# Tuning a minibinder against a START-like domain

The binder covers a patch of a START-like domain-containing protein from Cytophagales where helix, strands and loops meet. This surface mixes aromatic and aliphatic side chains with many acidic ones. All structures and binding effects described here are computed predictions, however plausible, and none has been measured.

Target sequence: MSKFEYNAEYEIRAAVKMVYPYIASPQGLEEWFADRVEVLNEKFLNIHWDNEQHMTKIVSQRNNSMIRFQFVESMDEAKTKAQKKDNNFLELKLNYSELTDTTYLLITDYSEMNDEEVLKELWDGLVETLREKLGA

Starting binder, 93 residues: SPRRRFLFKLRRYMFYPPGLDSEEYAEIMREVMEEIRQDPEKYALWKRLFNRRYEGEDDEDGPPTEEEVEAFLEWLDNEVDRKVEERLRRRRQ

Backbone model:
């Protein structure tokens, strides 16, 4: 089964510096994206949805710009040959347009889920909550 | 909130359970989604849960009640669990 890369873009009427904590901090993510986010160490977070824990490794992060989470089964997996494995990942990225005075949130959600209608509706709903929290 | 619970349950269902491969799980999810789309009551509730922003203008019923959402989420859990167990049982044979 091949993986599916879902991409979406959303306008957020808030400064990038106000949006970034919501995509890159445990407390921010808990406002719109997840039930709970536990910090395990500097590189690993457990993200909880519907009382299920999903371990992630932060594999890339640039302040006020982006963060990428790779889903892993354990820290040992991430330390050995996990890079050869085609893991699911989630990337959240911010771009600012001076022309529209708008921040754009770009999401890349890489998994086995290929029902684009469900993915679109899911992400539309999550981002609606994000906008509400930002007052945007 | 019922909508938050619904969205997070969908997000959780993007992860397949131990013992199944992703193809088997994708088949289960397609079957469940088809069951929803073919059931007028479930499909109407599904649309109300996703389209919260537009409910007041196009739908006089308003947002789904907690009872409606809980019943739907319980059905969803049970249906997915049943299909997962069927596949896991086949693998043990």
């Amino acid at each position: 089964m091949s993986k599916f890369e879902y991409n979406a873009e959303y306008e957020i009427r808030a400064a990038v510096k106000m949006v970034y904590p919501y995509i890159a901090s445990p407390q921010g993510l808990e406002e719109w994206f997840a039930d709970r986010v536990e910090v395990l160490n500097e590189k690993f977070l457990n993200i909880h949805w519907d009382n299920e824990q999903h371990m992630t490794k932060i594999v890339s992060q640039r302040n006020n710009s982006m963060i990428r989470f790779q889903f892993v089964e354990s820290m040992d997996e991430a330390k050995t040959k996990a890079q050869k494995k085609d893991n699911n990942f989630l990337e959240l990225k911010l771009n600012y347009s001076e022309l529209t005075d708008t921040t754009y949130l770009l999401i890349t959600d890489y998994s086995e889920m290929n029902d684009e209608e469900v993915l679109k509706e899911l992400w539309d709903g999550l981002v609606e909550t994000l906008r509400e929290k930002l007052g945007a | 909130s019922p909508r938050r619970r619904f969205l997070f349950k969908l997000r959780r269902y993007m992860f397949y359970p131990p013992g199944l491969d992703s193809e088997e799980y994708a088949e289960i999810m397609r079957e469940v989604m088809e069951e929803i789309r073919q059931d007028p009551e479930k499909y109407a509730l599904w649309k109300r849960l996703f389209n919260r922003r537009y409910e007041g203008e196009d739908d006089e019923d308003g947002p789904p009640t907690e009872e409606e959402v809980e019943a739907f989420l319980e059905w969803l859990d049970n249906e997915v669990d049943r299909k997962v167990e069927e596949r896991l049982r086949r693998r043990r044979q």

The binder's helix 1 lies across the patch, with helices 2 and 3 reaching the area around target Val118 and Glu121. Each variant is compared with the parent sequence, meaning the best design so far, and every mutation is in the binder.

## Helix 1 and the loop beyond it

K9R, in helix 1, lowers predicted affinity. Like the original lysine, Arg9 packs against target Asp50 and forms a salt bridge with it. The differences lie elsewhere: binder Arg12 trades its packing on target Trp49 for a hydrogen bond to the Asp50 backbone, and binder Trp46 loses its hydrogen bond to target Glu121. Preserving a charge may still disturb other residues, and the parent keeps Lys9.

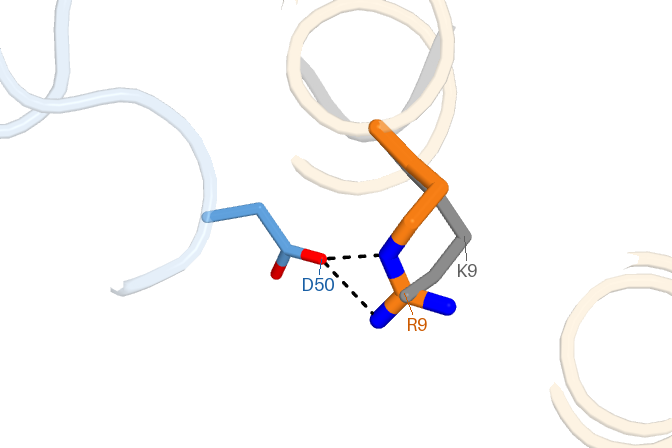
K9R beside target Asp50, with the old side chain in gray, the new one in orange and target residues in blue. Here and below, any dashes link polar atoms that lie close in one sampled model; the text follows the consensus of the predictions, so the two can differ.

Y16K, in the loop after helix 1, brings a large predicted gain. Both tyrosine and lysine pack against target Glu112, and a flexible, positive side chain plausibly suits this acidic neighbourhood better, although no salt bridge appears. Binder Ser22 also gains a hydrogen bond to Glu112, while binder Arg11 and Met14 pick up packing on target Phe33 and Ser111, respectively. This variant becomes the parent sequence.

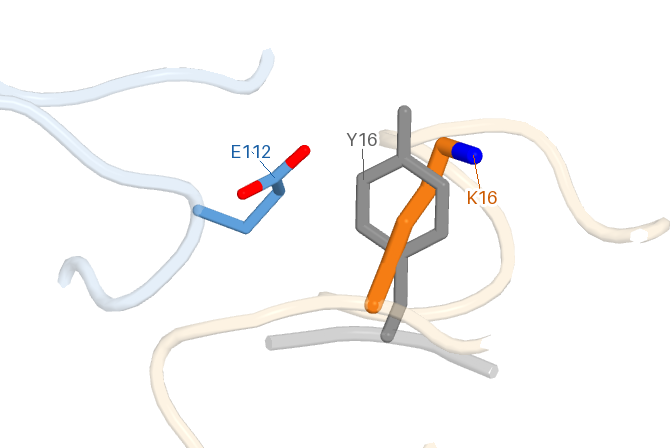
Y16K next to target Glu112.

With R12E, back in helix 1, the modelled interface deteriorates. Arg12 packs on target Trp49 and forms salt bridges with Asp50 and Glu52. Glutamate finds a hydrogen bond to target His54, but gives up the salt bridges and puts a negative charge close to Glu52. That reversal is the likely cost, and Arg12 stays.

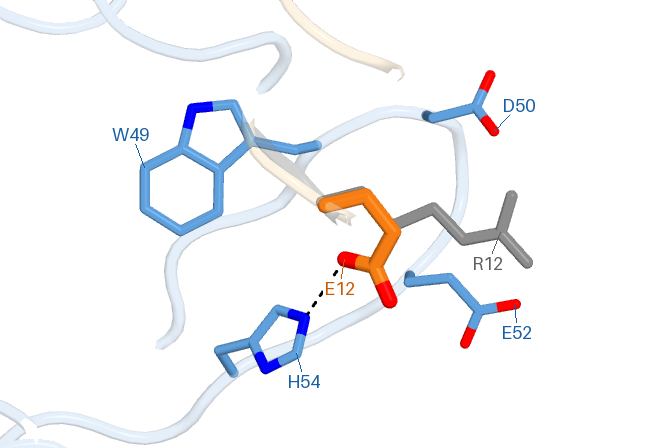
R12E among target Trp49, Asp50, Glu52 and His54.

## The Trp49 and Val118 patches

R11L + M33Q ranks far lower than the parent sequence. In helix 1, Arg11 lies against target Phe33 and Trp49 and pairs its charge with Asp109. Leucine packs on Trp49, Leu122 and Leu126 but cannot make that salt bridge. In helix 2, Gln33 only grazes target Val118, on which methionine rests, and binder Trp46 loses contact with Val118 too. Either mutation could be responsible, and neither is kept.

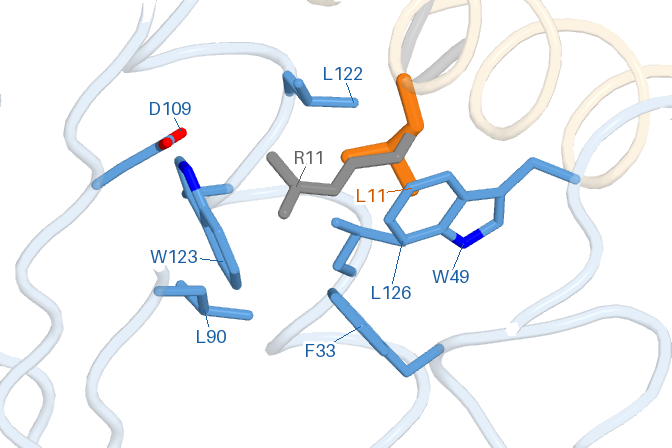
R11L with target Phe33, Trp49, Asp109, Leu122 and Leu126.

M33I + R37I, both in helix 2, leaves predicted affinity about the same. Ile33 packs on target Asp115 instead of Val118, and Ile37 makes no lasting contact in place of arginine's salt bridges to Asp115 and Glu117. Those bridges seem dispensable in this combination, perhaps because water competes well for surface charges. The parent is unchanged.

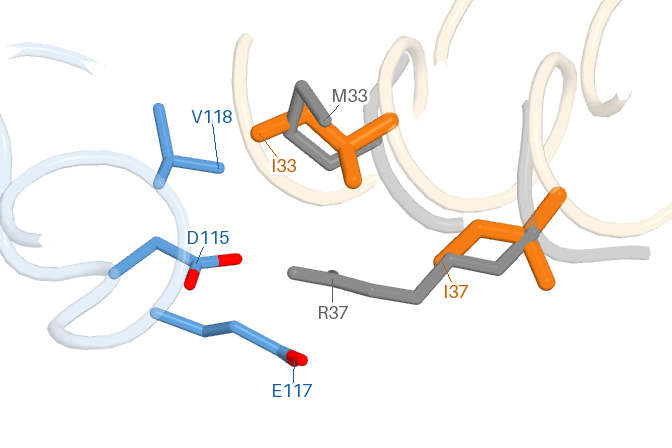
M33I + R37I near target Asp115, Glu117 and Val118.

For K9Y + R11K, the predicted loss is large. Tyr9 still touches target Asp50 but has no charge to pair with it. Lys11 retains arginine's packing on target Phe33 and Trp49 and the salt bridge to Asp109, so the contacts do little to explain so steep a drop. Tyrosine may fit poorly, or lysine may be an inadequate substitute for arginine's broad, flat tip. The pair is discarded.

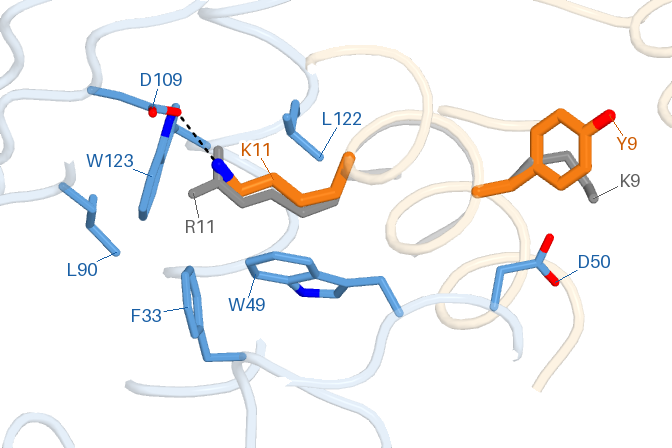
K9Y + R11K with target Phe33, Trp49, Asp50 and Asp109.

R11F is expected to hurt binding badly. The ring packs widely, on target Phe33, Trp49, Leu122, Trp123 and Leu126, yet the salt bridge to Asp109 is gone. This single mutation suggests that extra hydrophobic contact cannot make up for leaving that carboxylate without its partner. Arg11 remains.

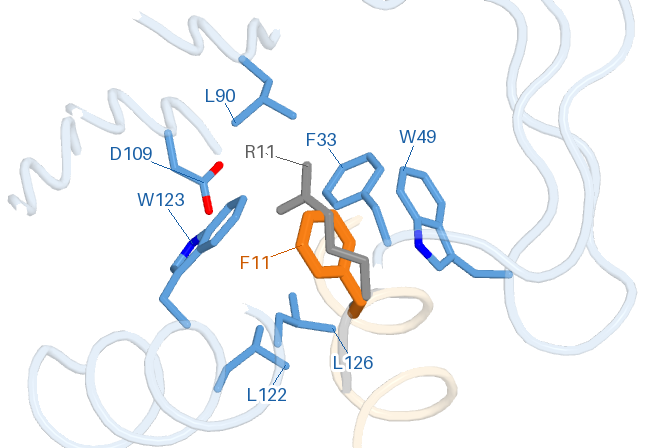
R11F amid target Phe33, Trp49, Asp109, Leu122, Trp123 and Leu126.

R3I + R11P, both in helix 1, ranks far lower, and the binder's position on the target becomes uncertain. The mutations remove the charges that pair with target Glu128 and Asp109, and proline, lacking a backbone amide hydrogen, tends to disrupt helices. These are plausible causes, but there are no reliable new contacts to check them against. Neither mutation is carried forward.

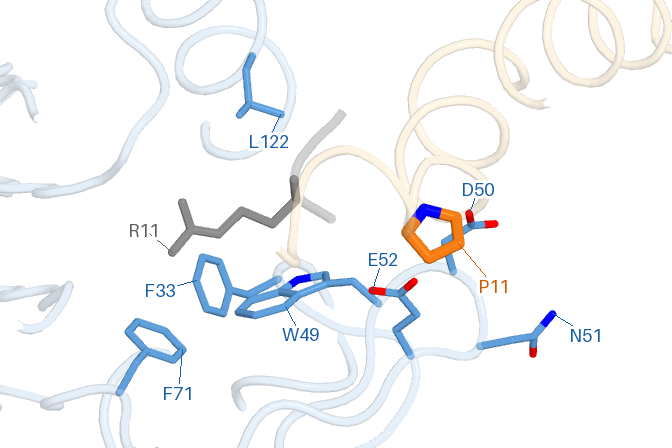
R11P, with the variant laid onto the earlier design's pose, near target Phe33, Trp49 and Leu122.

With F8Y + R37T, predicted affinity decreases sharply. Phe8, in helix 1, nestles among target Trp32, Phe33, Ala34, Asp35, Trp49 and Leu126. Tyrosine keeps most of this packing and hydrogen-bonds to the Trp32 backbone, but binder Arg4 loses its bond to the Ala34 backbone and Arg11 comes off Phe33. Thr37 gives up the salt bridges to target Asp115 and Glu117. Since Ile37 is tolerated without them, the added hydroxyl at position 8 is the likelier culprit, though it is not tested alone. The parent stands.

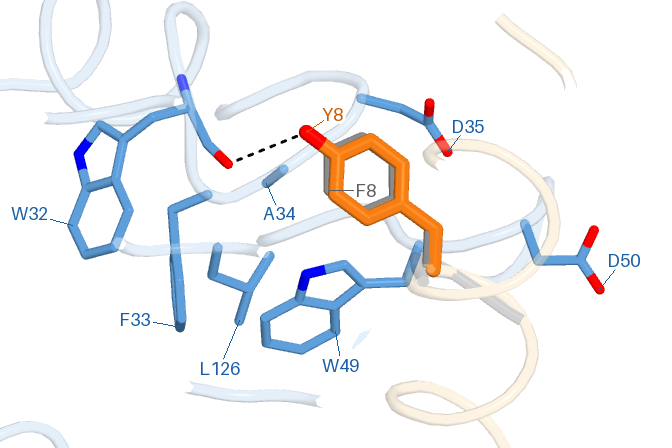
F8Y within target Trp32, Phe33, Ala34, Asp35, Trp49 and Leu126.

F8W + R12H also gives a large predicted loss. Despite its size, Trp8 reaches only target Ala34, Asp35 and Trp49, hinting that it cannot settle where phenylalanine does. His12 hydrogen-bonds to target His54 but lacks the salt bridges to Asp50 and Glu52. Both changes may contribute, and both are dropped.

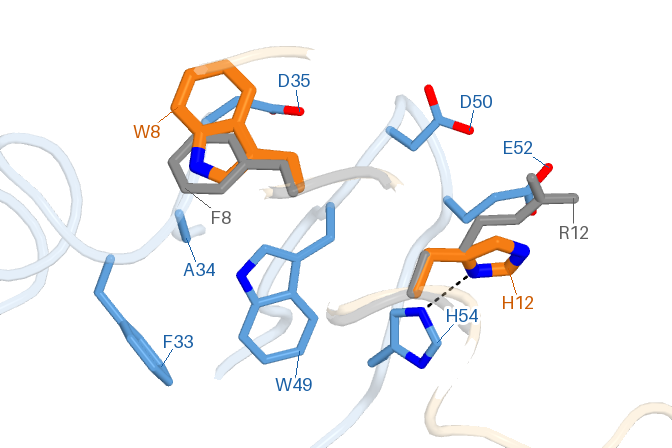
F8W + R12H with target Ala34, Asp35, Trp49, Asp50, Glu52 and His54.

## Acidic residues and their neighbours

R52Q, in the loop after helix 3, makes no appreciable difference to the ranking. Arginine packs on target Glu128 and forms a salt bridge with Glu132, whereas glutamine holds no steady contact. This peripheral pairing apparently contributes little, and the parent is retained.

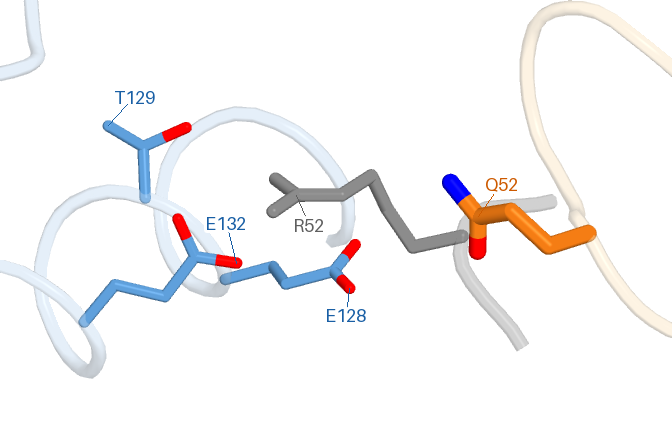
R52Q near target Glu128, Thr129 and Glu132.

F15M + R52A is likewise predicted to be roughly neutral. In the loop after helix 1, Met15 keeps phenylalanine's contacts with target His54 and Phe71 and exchanges Trp49 for Asn88. Ala52 loses the Glu132 salt bridge and only brushes Glu128. A flexible hydrophobic chain seems able to stand in for the ring, but with no gain the variant is set aside.

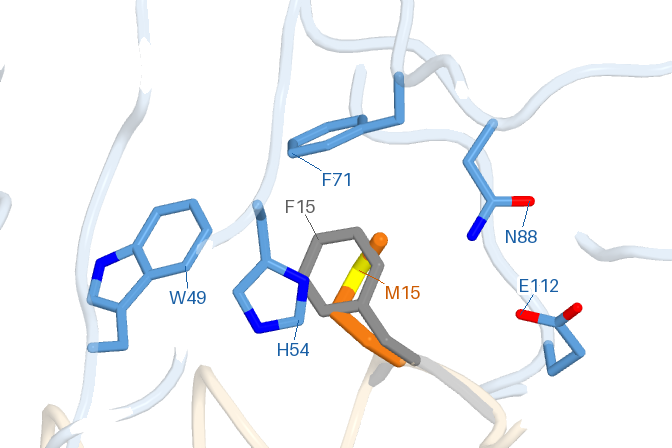
F15M beside target Trp49, His54, Phe71 and Asn88.

K9M leaves predicted affinity essentially level. Methionine packs on target Asp50 without a salt bridge, while binder Arg53 gains one with target Glu128. Because arginine keeps the charge at position 9 and ranks lower, a slender shape may matter more here than charge. Lys9 stays in the parent.

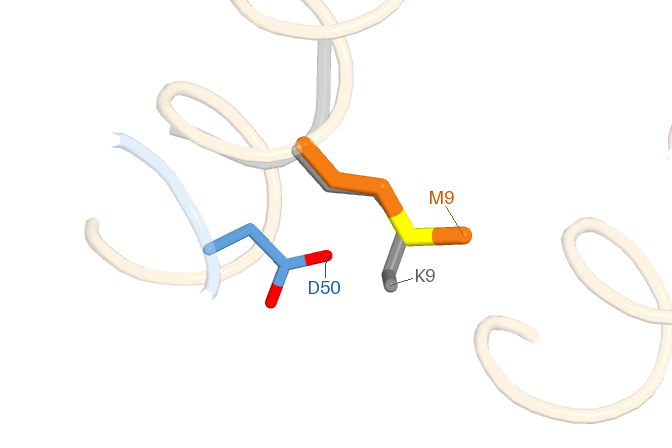
K9M against target Asp50.

With R37E, the modelled interface deteriorates severely. Glu37 makes no steady contact where arginine pairs with target Asp115 and Glu117. Elsewhere, binder Arg3 and Arg12 lose their salt bridges to target Glu128 and Asp50, respectively, although binder Lys16 gains one with Glu73. Given the neutral result of the Ile37 variant, repulsion from the acidic patch is a more likely explanation than the missing bridges alone. The mutation is rejected.

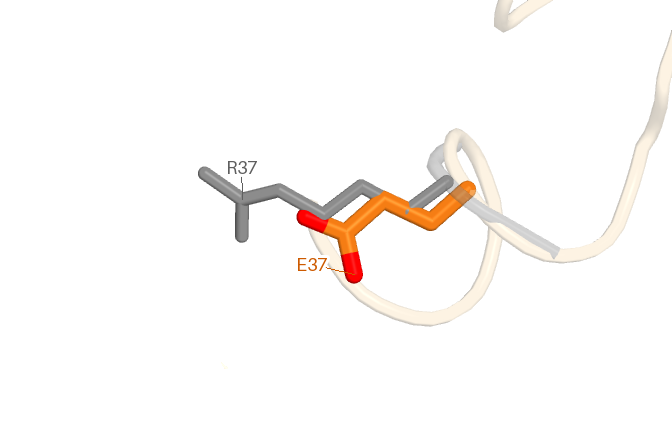
R37E, with the old binder laid onto the new pose and no target residue close enough to be drawn.

R11E ranks far lower, and no dependable binding pose emerges. It puts a negative charge at the position that pairs with target Asp109, so repulsion probably compounds the loss of the salt bridge. The parent keeps its arginine.

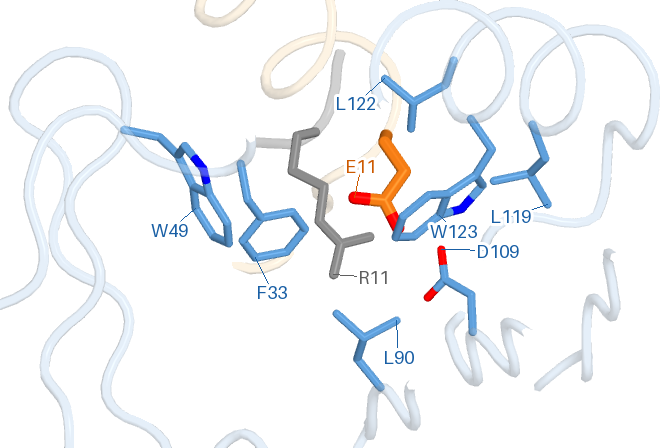
R11E with target Phe33, Trp49, Asp109, Leu122 and Trp123.

## Helices 2 and 3 and the nearby loops

With M33F + W46Y, predicted affinity increases. In helix 2, the new Phe33 keeps methionine's contact with target Val118 and also reaches Met113. In helix 3, Tyr46 preserves tryptophan's hydrogen bond to target Glu121 but no longer packs on Val118. Helix 1 gains packing too, with binder Arg3 on target Gly125, Leu7 on Leu126 and Leu10 on Leu122. A larger residue at position 33 and a smaller one at 46 may let the helices seat more closely, but neither can be credited alone. Both enter the parent sequence.

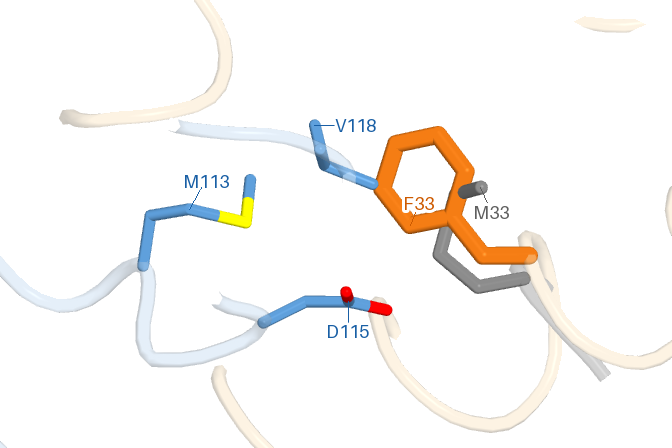
M33F beside target Met113, Asp115 and Val118.

L20V + E60A has no clear effect on the ranking. Both positions are in loops and lack steady contact with the target before and after mutation. Binder Tyr46 loses its hydrogen bond to target Glu121 without evident cost. The parent stays as it is.

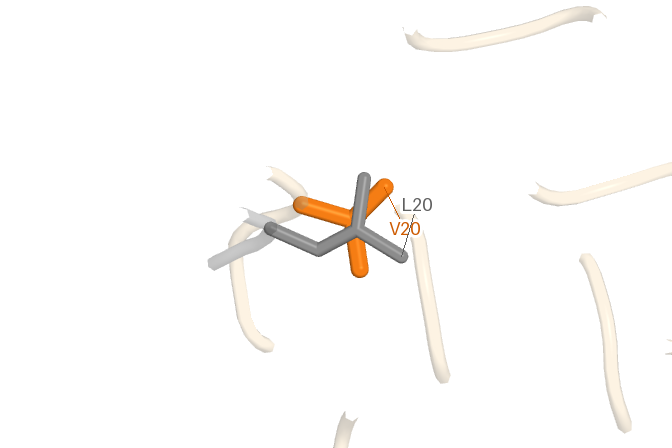
L20V, with no target residue near enough to be drawn.

A26S + M29L, in helix 2, is expected neither to help nor to hurt. Ser26 adds hydrogen bonds to the backbone of target Ser2 and Glu112, which alanine scarcely touches, and Leu29 packs on target Met113 as methionine does. Binder Tyr43 gains a hydrogen bond to target Glu117, while Tyr46 loses its bond to Glu121. The new bonds may merely replace ones made with water, and the variant is not adopted.

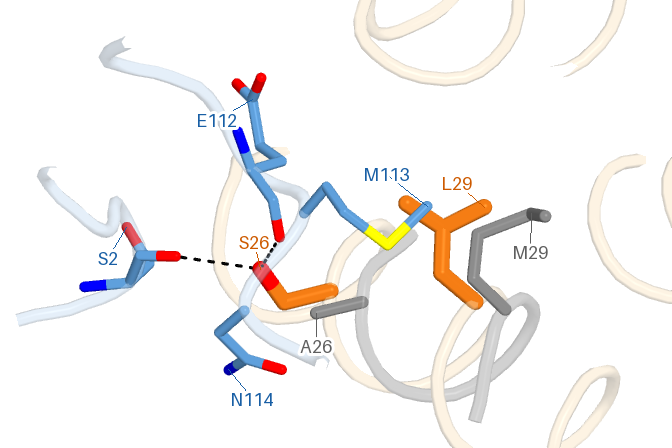
A26S + M29L near target Ser2, Glu112, Met113 and Asn114.

## What the target wants from a binder

The best design carries Y16K + M33F + W46Y. It ranks far higher than the starting binder, and its interface is predicted with confidence.

Final sequence: SPRRRFLFKLRRYMFKPPGLDSEEYAEIMREVFEEIRQDPEKYALYKRLFNRRYEGEDDEDGPPTEEEVEAFLEWLDNEVDRKVEERLRRRRQ

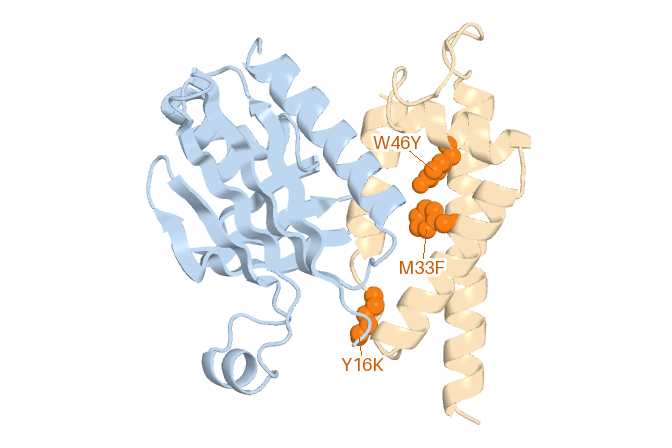
The whole final complex, with the target in pale blue, the binder in pale orange and the side chains that differ from the start as orange spheres.

The predictions favor an interface carried by binder helix 1. Phe8 fills the site bordered by target Phe33, Trp49 and Leu126, with Leu7, Leu10 and Met14 extending the hydrophobic contact. Arg11 combines packing on aromatic residues with a salt bridge to target Asp109, and Arg12 supplies positive charge for Asp50 and Glu52. Every variant that alters position 8 or 11 ranks far lower, though only Phe11 and Glu11 are tested alone.

Around this core, the predictions favor lysine over tyrosine at binder position 16, beside target Glu112. They also favor phenylalanine at 33, against target Met113 and Val118, together with tyrosine at 46. Position 9 accepts lysine or methionine, position 15 appears to accept phenylalanine or methionine, and position 52 can do without its charge.

The modelled results argue against acidic side chains at binder positions 11, 12 and 37, where they would face the target's own negative charges. They also discourage enlarging Phe8, putting proline in helix 1, and trading the Arg11 salt bridge for more hydrophobic packing.